Student: The target is a bacterial DUF3836 domain-containing protein: MEIITATTIFLASLNVYGECGFAYNAETSEDGIVTAKAVYHKSVCGKYLSPTLKYNYVYDGEQRLAQKEVLKWNCVTEKWDKSHILNYMYDENGYTIEYAVWDSGKQEYADVVAKQTYHESIDGALYIALYRWDDSGNDWVKQNDMVAMNLSGELLTSFEFEL

The starting binder is a nanobody: QVQLVESGGGLVQAGGTLKLSCAASGSPISDYSMAWYRQAPGKQRELVASILRSGSIYYADSVKGRFTISKDNAENTLYLRMNSLKPEDTAVYYCKAQRLLPGYLLVYWGQGTQVTVSS

Predicted complex (target, then binder):
């Protein structure tokens, strides 16, 4: 088995401790599916943990990741603050990730302003495209794209996806 | 998590026919885009044919009309039927399974099967 990571993207293990000063705590459903993961920074002496990030996960009816909500620890209020949300939409040859930021004033996520598409082409290549929303044109505008795999079936470059 | 084993290679005379098989285990091939690649001595590995999860099929120009890719989800096996073989088809043929997931790309390769086409 070979896992090719163009990115170190998102491998969650239940109750896995970090090697470089981080620790993780995972919440699971009765079926063993990870529904949340909290990331903690270890103190200098390693005696205690400081909360940093929390991820909440939602899966679709085919057990594919459908949503990732990111929260950041607010050390002043000692609470998790909503930061942004990623929504995953799947099609026959890949998926799209839409990004929206939390609007604390309205207590809701704002309109989606960015998306990324990941598709396999029929010739075996991996196409990645980045878009931003253009309010004046009322449409998506492609910002960039790339081909991440050569014709020999090898990944041309690392890609890392973190939103 | 997926293991791929190719078979069906061998020595054949020009104009002949071979059928390659790639038996998969560990996961259903219906979840993967599947492909055949080949590598001749001293050359770069090249895509021969692919079949995406959607069922879309691609052939390299050099084999179009002579080769047929298919998969049998019930037998968990990918096939390549090669007709009208030419000496330039001589190569090691590799099976690939590929799955695009959020944040990463899973790729599995077989060990290869030798096809030799004599004139």
């Amino acid at each position: 088995m070979e896992i090719i990571t163009a990115t170190t993207i998102f491998l969650a293990s239940l109750n896995v401790y970090g090697e470089c000063g981080f620790a993780y705590n995972a919440e699971t459903s009765e079926d063993g599916i990870v529904t949340a993961k909290a990331v903690y920074h270890k103190s200098v002496c390693g005696k205690y943990l400081s909360p940093t990030l929390k991820y909440n996960y939602v899966y679709d009816g085919e057990q594919r990741l459908a949503q990732k909500e990111v929260l950041k620890w607010n050390c002043v209020t000692e609470k998790w603050d909503k930061s942004h949300i990623l929504n995953y939409m799947y099609d026959e040859n890949g998926y799209t990730i839409e990004y929206a930021v939390w609007d604390s004033g309205k207590q809701e996520y704002a309109d989606v302003v960015a998306k990324q598409t990941y598709h396999e082409s029929i010739d075996g290549a991996l196409y990645i495209a980045l878009y931003r929303w253009d309010d004046s044109g009322n449409d998506w505008v492609k910002q960039n794209d790339m081909v991440a795999m050569n014709l020999s079936g090898e990944l041309l470059t690392s890609f890392e996806f973190e939103l | 998590q997926v293991q791929l084993v190719e078979s069906g290679g061998g020595l054949v005379q020009a104009g002949g026919t071979l059928k390659l098989s790639c038996a998969a285990s560990g996961s259903p091939i219906s979840d993967y885009s599947m492909a055949w690649y080949r590598q001749a001595p001293g050359k770069q590995r090249e895509l021969v044919a692919s079949i995406l999860r959607s069922g879309s099929i691609y052939y390299a120009d050099s084999v179009k009309g002579r080769f047929t890719i298919s998969k049998d989800n019930a037998e968990n096996t990918l096939y390549l039927r090669m007709n009208s073989l030419k000496p330039e088809d001589t190569a090691v043929y590799y099976c690939k399974a590929q799955r695009l997931l959020p944040g990463y790309l899973l790729v599995y390769w077989g060990q290869g099967t030798q096809v030799t086409v004599s004139s």

Where do they meet?

Tutor: The binder's CDR3 lies against target Tyr88, Tyr90, Tyr95 and Leu126, its CDR2 against Ile122, and its framework against Ser152 to Glu154. Numbering runs sequentially along each chain, without an antibody scheme. All structures and binding effects here are computed from models, not measured.

Student: Binder Arg99, in CDR3, grazes target Glu120. With arginine 99 to lysine, would predicted binding get stronger?

Tutor: No, predicted binding stays about the same. Lys99 makes no lasting contact. The starting design remains our reference, the best so far.

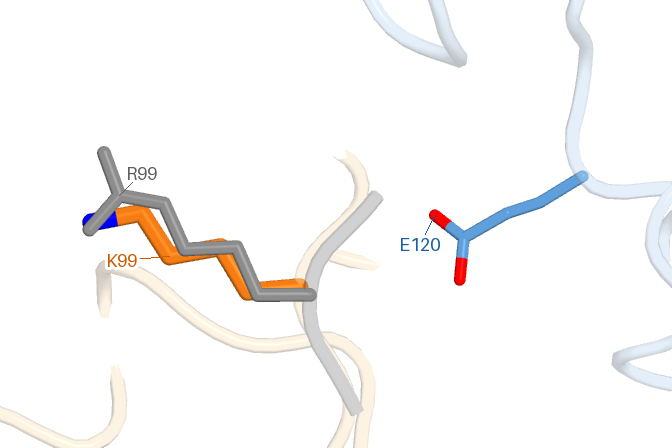
Arginine 99 to lysine near target Glu120, with the old side chain gray, the new orange and target residues blue. The close-ups each come from a single predicted structure, whose polar contacts are dashed; the text goes by what most predictions agree on, which may be fewer bonds.

Student: In CDR3, Leu100 nestles against target Tyr95, Tyr118, His119, Glu120 and Leu126. Would leucine 100 to aspartate make predicted binding weaker or stronger?

Tutor: Much weaker, most likely. No reliable pose emerges; burying a negative charge beside Glu120 is probably costly.

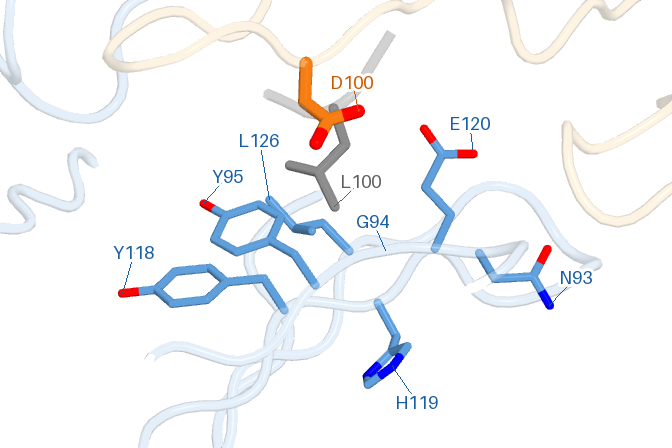
Leucine 100 to aspartate, overlaid on the earlier pose, near target Tyr95, Tyr118, Glu120 and Leu126.

Student: Assess aspartate 31 to asparagine in CDR1, with leucine 101 to proline and valine 107 to threonine in CDR3. Only Leu101 has a steady contact, a backbone hydrogen bond to target Tyr95.

Tutor: Expected to lose affinity. The pose is uncertain. Proline may distort the loop, but its effect isn't isolated.

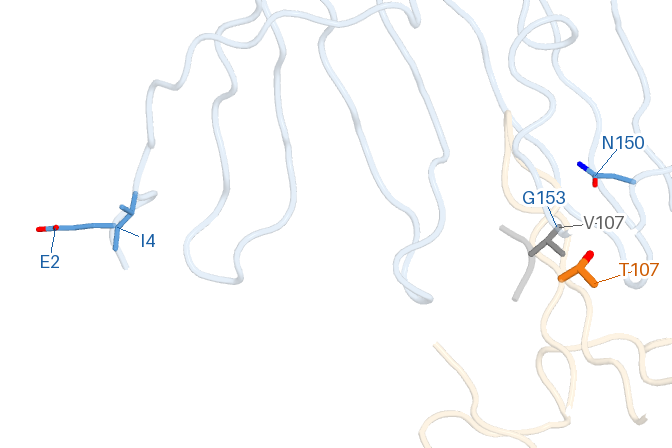
Valine 107 to threonine near target Asn150 and Gly153.

Student: In CDR2, Ser54 touches target Glu92 and hydrogen-bonds to Asn93, while Ser56 touches Ile122; CDR3's Tyr104 brushes target Ile9. How do serine 54 to aspartate, serine 56 to lysine and tyrosine 104 to phenylalanine change computed affinity?

Tutor: They probably leave it unchanged. Asp54 and Lys56 keep the same partners, and Phe104 only skims target Phe159.

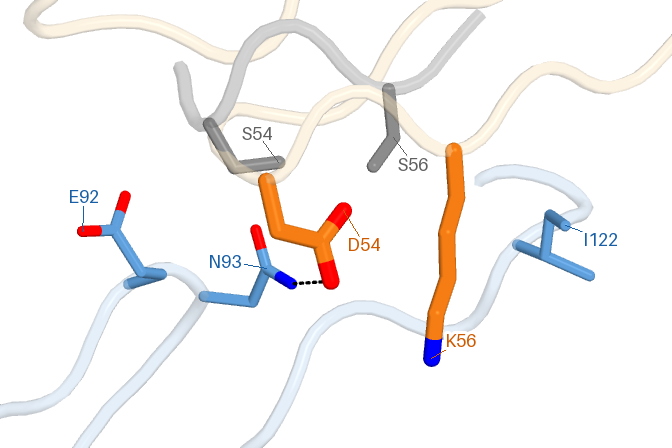
Serine 54 to aspartate and serine 56 to lysine near target Glu92, Asn93 and Ile122.

Student: Would serine 56 to threonine, at that Ile122 contact, strengthen modelled binding?

Tutor: No, it is predicted to hold steady. Thr56 leaves Ile122 and binder Tyr58 leaves target Asp123, suggesting these contacts matter little.

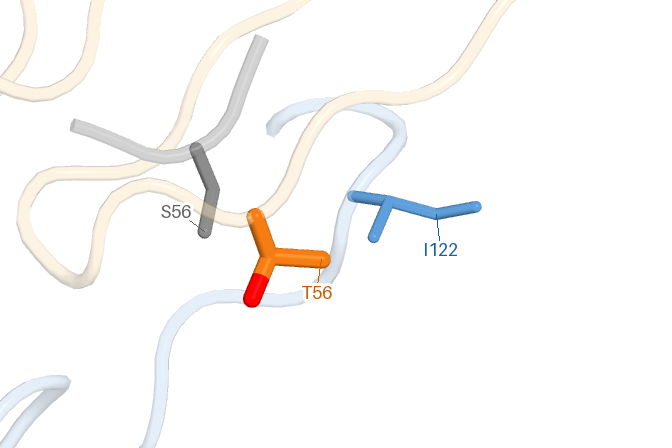
Serine 56 to threonine near target Ile122.

Student: Binder Val107 has no steady partner. With valine 107 to isoleucine, is predicted binding weaker or stronger?

Tutor: Stronger, most likely, and this variant becomes the reference. The longer side chain just reaches target Asn150, though so faint a contact hardly explains the gain.

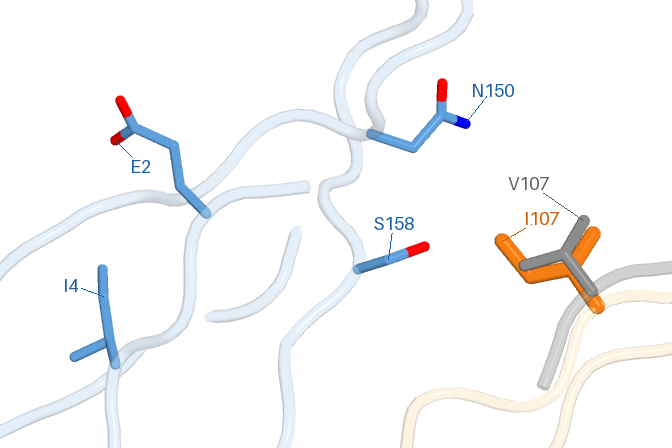
Valine 107 to isoleucine near target Asn150 and Ser158.

Student: Binder Leu101 now grazes target Tyr95, Phe159 and Phe161. Assess leucine 101 to isoleucine.

Tutor: Predicted to gain affinity, so the reference now carries both isoleucines. Ile101 only brushes Tyr95; branching nearer the backbone may steady the loop.

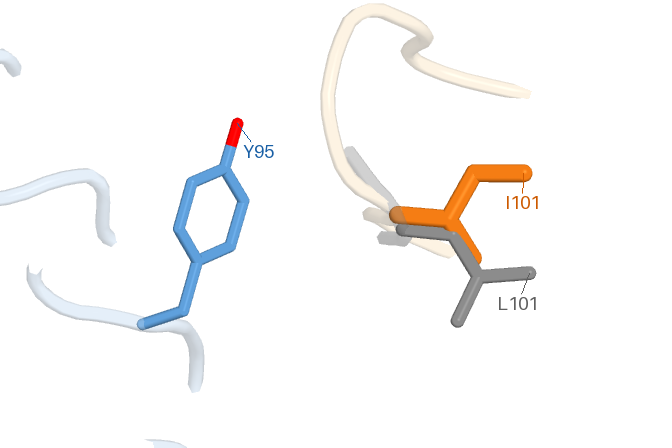
Leucine 101 to isoleucine near target Tyr95.

Student: CDR3's Pro102 rests on target Tyr88, Tyr90 and Tyr95. How does proline 102 to isoleucine change predicted affinity?

Tutor: Probably lowers it. Ile102 keeps those tyrosines and adds target Leu65, but the binder shifts. Proline's rigid ring may fit this aromatic patch better.

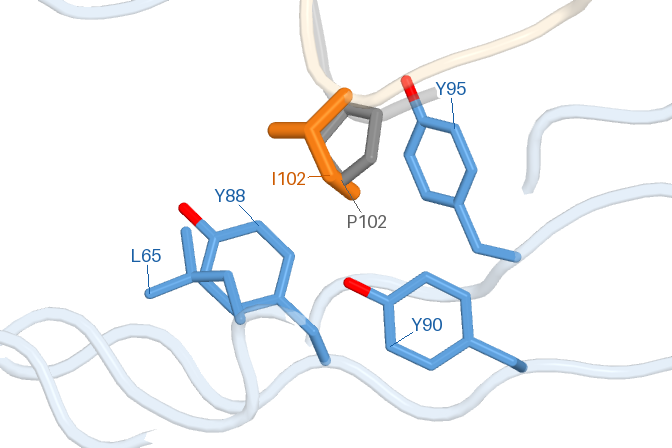
Proline 102 to isoleucine near target Leu65, Tyr88, Tyr90 and Tyr95.

Student: CDR3's Leu105 lightly touches target Gly124, Leu126 and Asn150. Would leucine 105 to phenylalanine be expected to strengthen binding?

Tutor: No, it is predicted to weaken instead. Phe105 meets target Glu120, Leu126 and Phe159 and forms a backbone hydrogen bond with Thr157. However, binder Gly103 loses its hydrogen bond to target Tyr95, so accommodating the ring may disturb the loop.

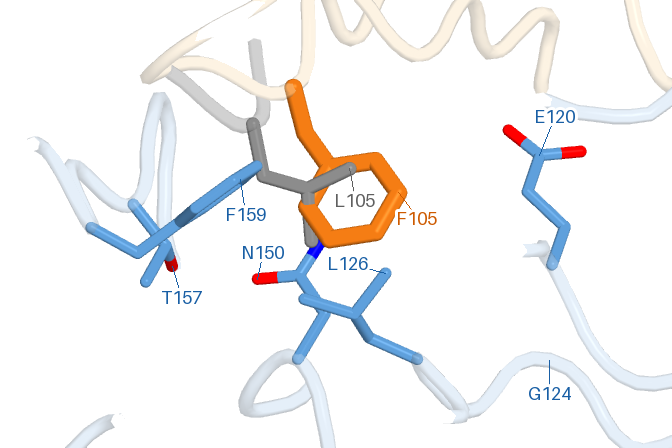
Leucine 105 to phenylalanine near target Glu120, Leu126, Thr157 and Phe159.

Student: Binder Ile101 skims target Tyr95, Tyr104 has no steady partner, and Ile107 now leans on target Asn150. Would isoleucine 101 to leucine, tyrosine 104 to isoleucine and isoleucine 107 to valine make modelled binding weaker or stronger?

Tutor: Weaker, most likely. The new residues merely graze target Tyr95, Phe159 and Met149, respectively. Undoing both earlier gains plausibly explains it, though Ile104 may contribute.

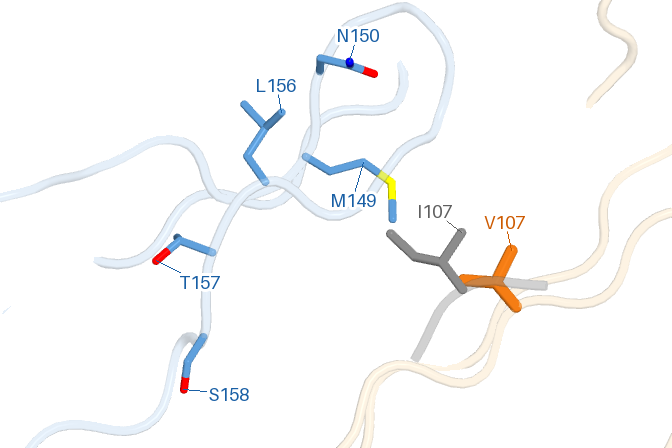
Isoleucine 107 to valine near target Met149 and Asn150.

Student: CDR3's Leu106 makes no lasting target contact. Assess leucine 106 to glutamine.

Tutor: Expected to lose a lot of affinity. Gln106 brushes target Ser158 and contacts appear elsewhere, which doesn't explain the loss. Perhaps leucine supports the loop's shape.

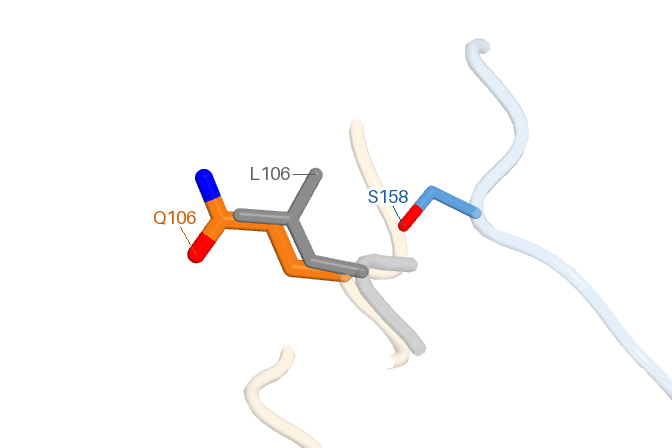
Leucine 106 to glutamine near target Ser158.

Student: CDR1's Ser33 hydrogen-bonds to target Glu120, CDR2's Ser50 to the Ile122 backbone, and binder Ile101 grazes Tyr95. How do serine 33 to glycine, serine 50 to threonine and isoleucine 101 to proline change computed affinity?

Tutor: They probably lower it sharply, and no dependable pose results. Losing Ser33's hydroxyl or constraining CDR3 could be responsible; this trial can't separate the substitutions.

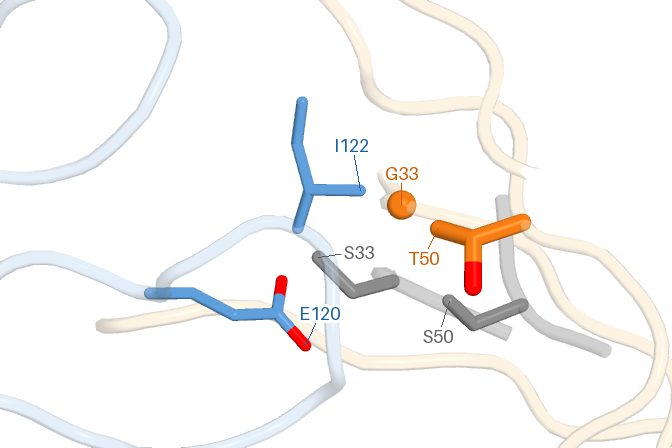
Serine 50 to threonine and serine 33 to glycine near target Glu120 and Ile122.

Student: Back at Leu100, among target Tyr95, Tyr118, His119, Glu120 and Leu126, is leucine 100 to isoleucine expected to strengthen binding?

Tutor: No, predicted binding weakens greatly. Ile100 trades target His119 for Phe161 and makes a backbone hydrogen bond to Glu120, while binder Gln98 loses its own bond there. Shape apparently matters as well as hydrophobicity.

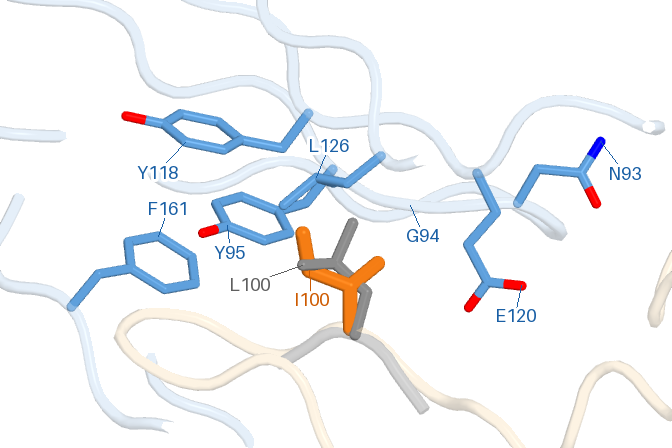
Leucine 100 to isoleucine near target Tyr95, Tyr118, Glu120, Leu126 and Phe161.

Student: Would proline 102 to glutamine, against target Tyr88, Tyr90 and Tyr95, leave predicted binding weaker or stronger?

Tutor: Far weaker, most likely, with no trustworthy pose. Glutamine gives up both rigidity and nonpolar character, perhaps explaining why it fares worse than isoleucine.

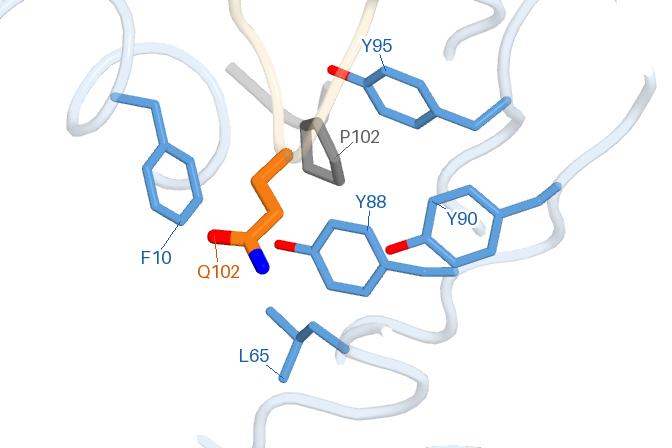
Proline 102 to glutamine near target Tyr88, Tyr90 and Tyr95.

Student: In CDR2, Arg53 brushes target Glu92 and Asn93, and Ser54 touches Glu92. CDR3's Gln98 hydrogen-bonds to target Glu120 and the Gly124 backbone. Assess arginine 53 to serine, serine 54 to lysine and glutamine 98 to arginine.

Tutor: Predicted to lose affinity heavily. The binder can't be placed reliably. Arginine may be too long for Gln98's hydrogen bonds, but the other substitutions could share the blame.

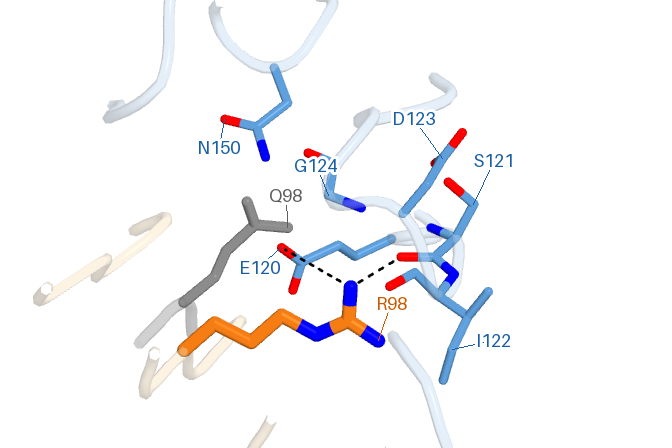
Glutamine 98 to arginine near target Glu120 and Gly124.

Student: Binder Ser50 bonds to target Ile122's backbone, Tyr104 lacks a steady partner, and Leu105 skims target Gly124, Leu126 and Asn150. How do serine 50 to methionine, tyrosine 104 to glutamate and leucine 105 to phenylalanine change predicted affinity?

Tutor: They probably raise it, giving a new reference. Met50 lies against target Asp123 and Gly124, Glu104 grazes Phe161, and Phe105 settles among target Glu120, Leu126, Met149, Leu155 and Phe161. The pose shifts, and framework Tyr37 and Arg45 gain contacts with target Ser152. Since Phe105 alone is unfavorable, its companions may help it fit, but none earns individual credit.

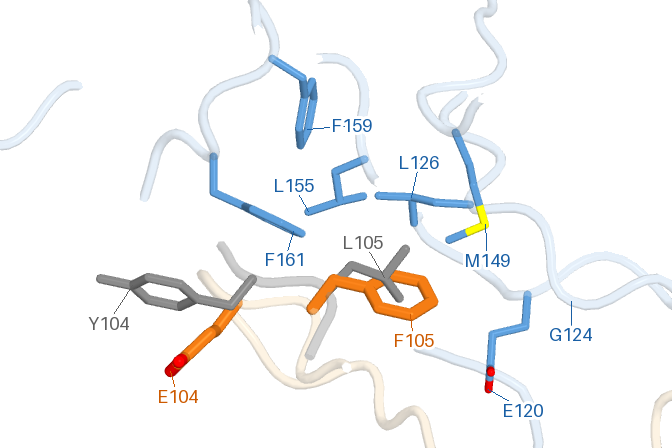
Leucine 105 to phenylalanine and tyrosine 104 to glutamate near target Leu126, Met149, Leu155 and Phe161.

Student: Which design is best overall?

Tutor: That one, carrying Met50, Ile101, Glu104, Phe105 and Ile107: QVQLVESGGGLVQAGGTLKLSCAASGSPISDYSMAWYRQAPGKQRELVAMILRSGSIYYADSVKGRFTISKDNAENTLYLRMNSLKPEDTAVYYCKAQRLIPGEFLIYWGQGTQVTVSS

It is predicted to bind far better than the start, with moderate confidence in the modelled interface.

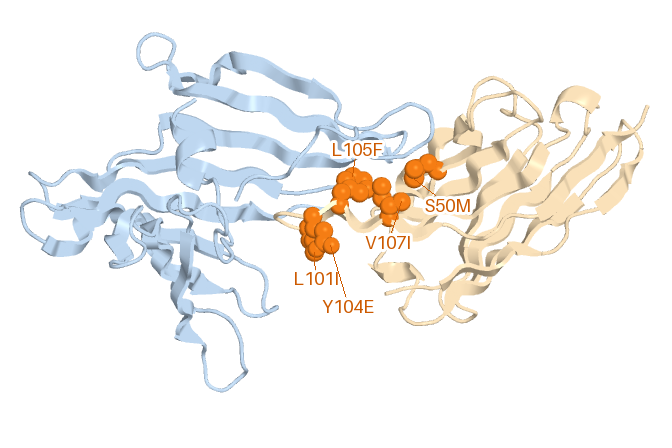
The final complex, with the target pale blue, the binder pale orange and the changed side chains as orange spheres.

Student: What does this target want from a binder?

Tutor: The predictions favor a closely fitted, largely hydrophobic CDR3: leucine at 100 against target Tyr95, Tyr118 and Leu126, and proline at 102 on the tyrosine patch. They also favor isoleucines at 101 and 107 and leucine at 106, despite sparse contacts. Phe105 is favored only in the trial that includes Met50 and Glu104.

Around that core, the binder's polar Ser33 and Gln98 hydrogen-bond to target Glu120, while framework Tyr37, Arg45 and Trp109 hold target Ser152 to Glu154. Positions 56 and 99 look tolerant. The predictions argue against charge or altered branching at 100, replacing Pro102, and glutamine at 106. Proline at 101 and arginine at 98 look risky too, though both appear only alongside other substitutions.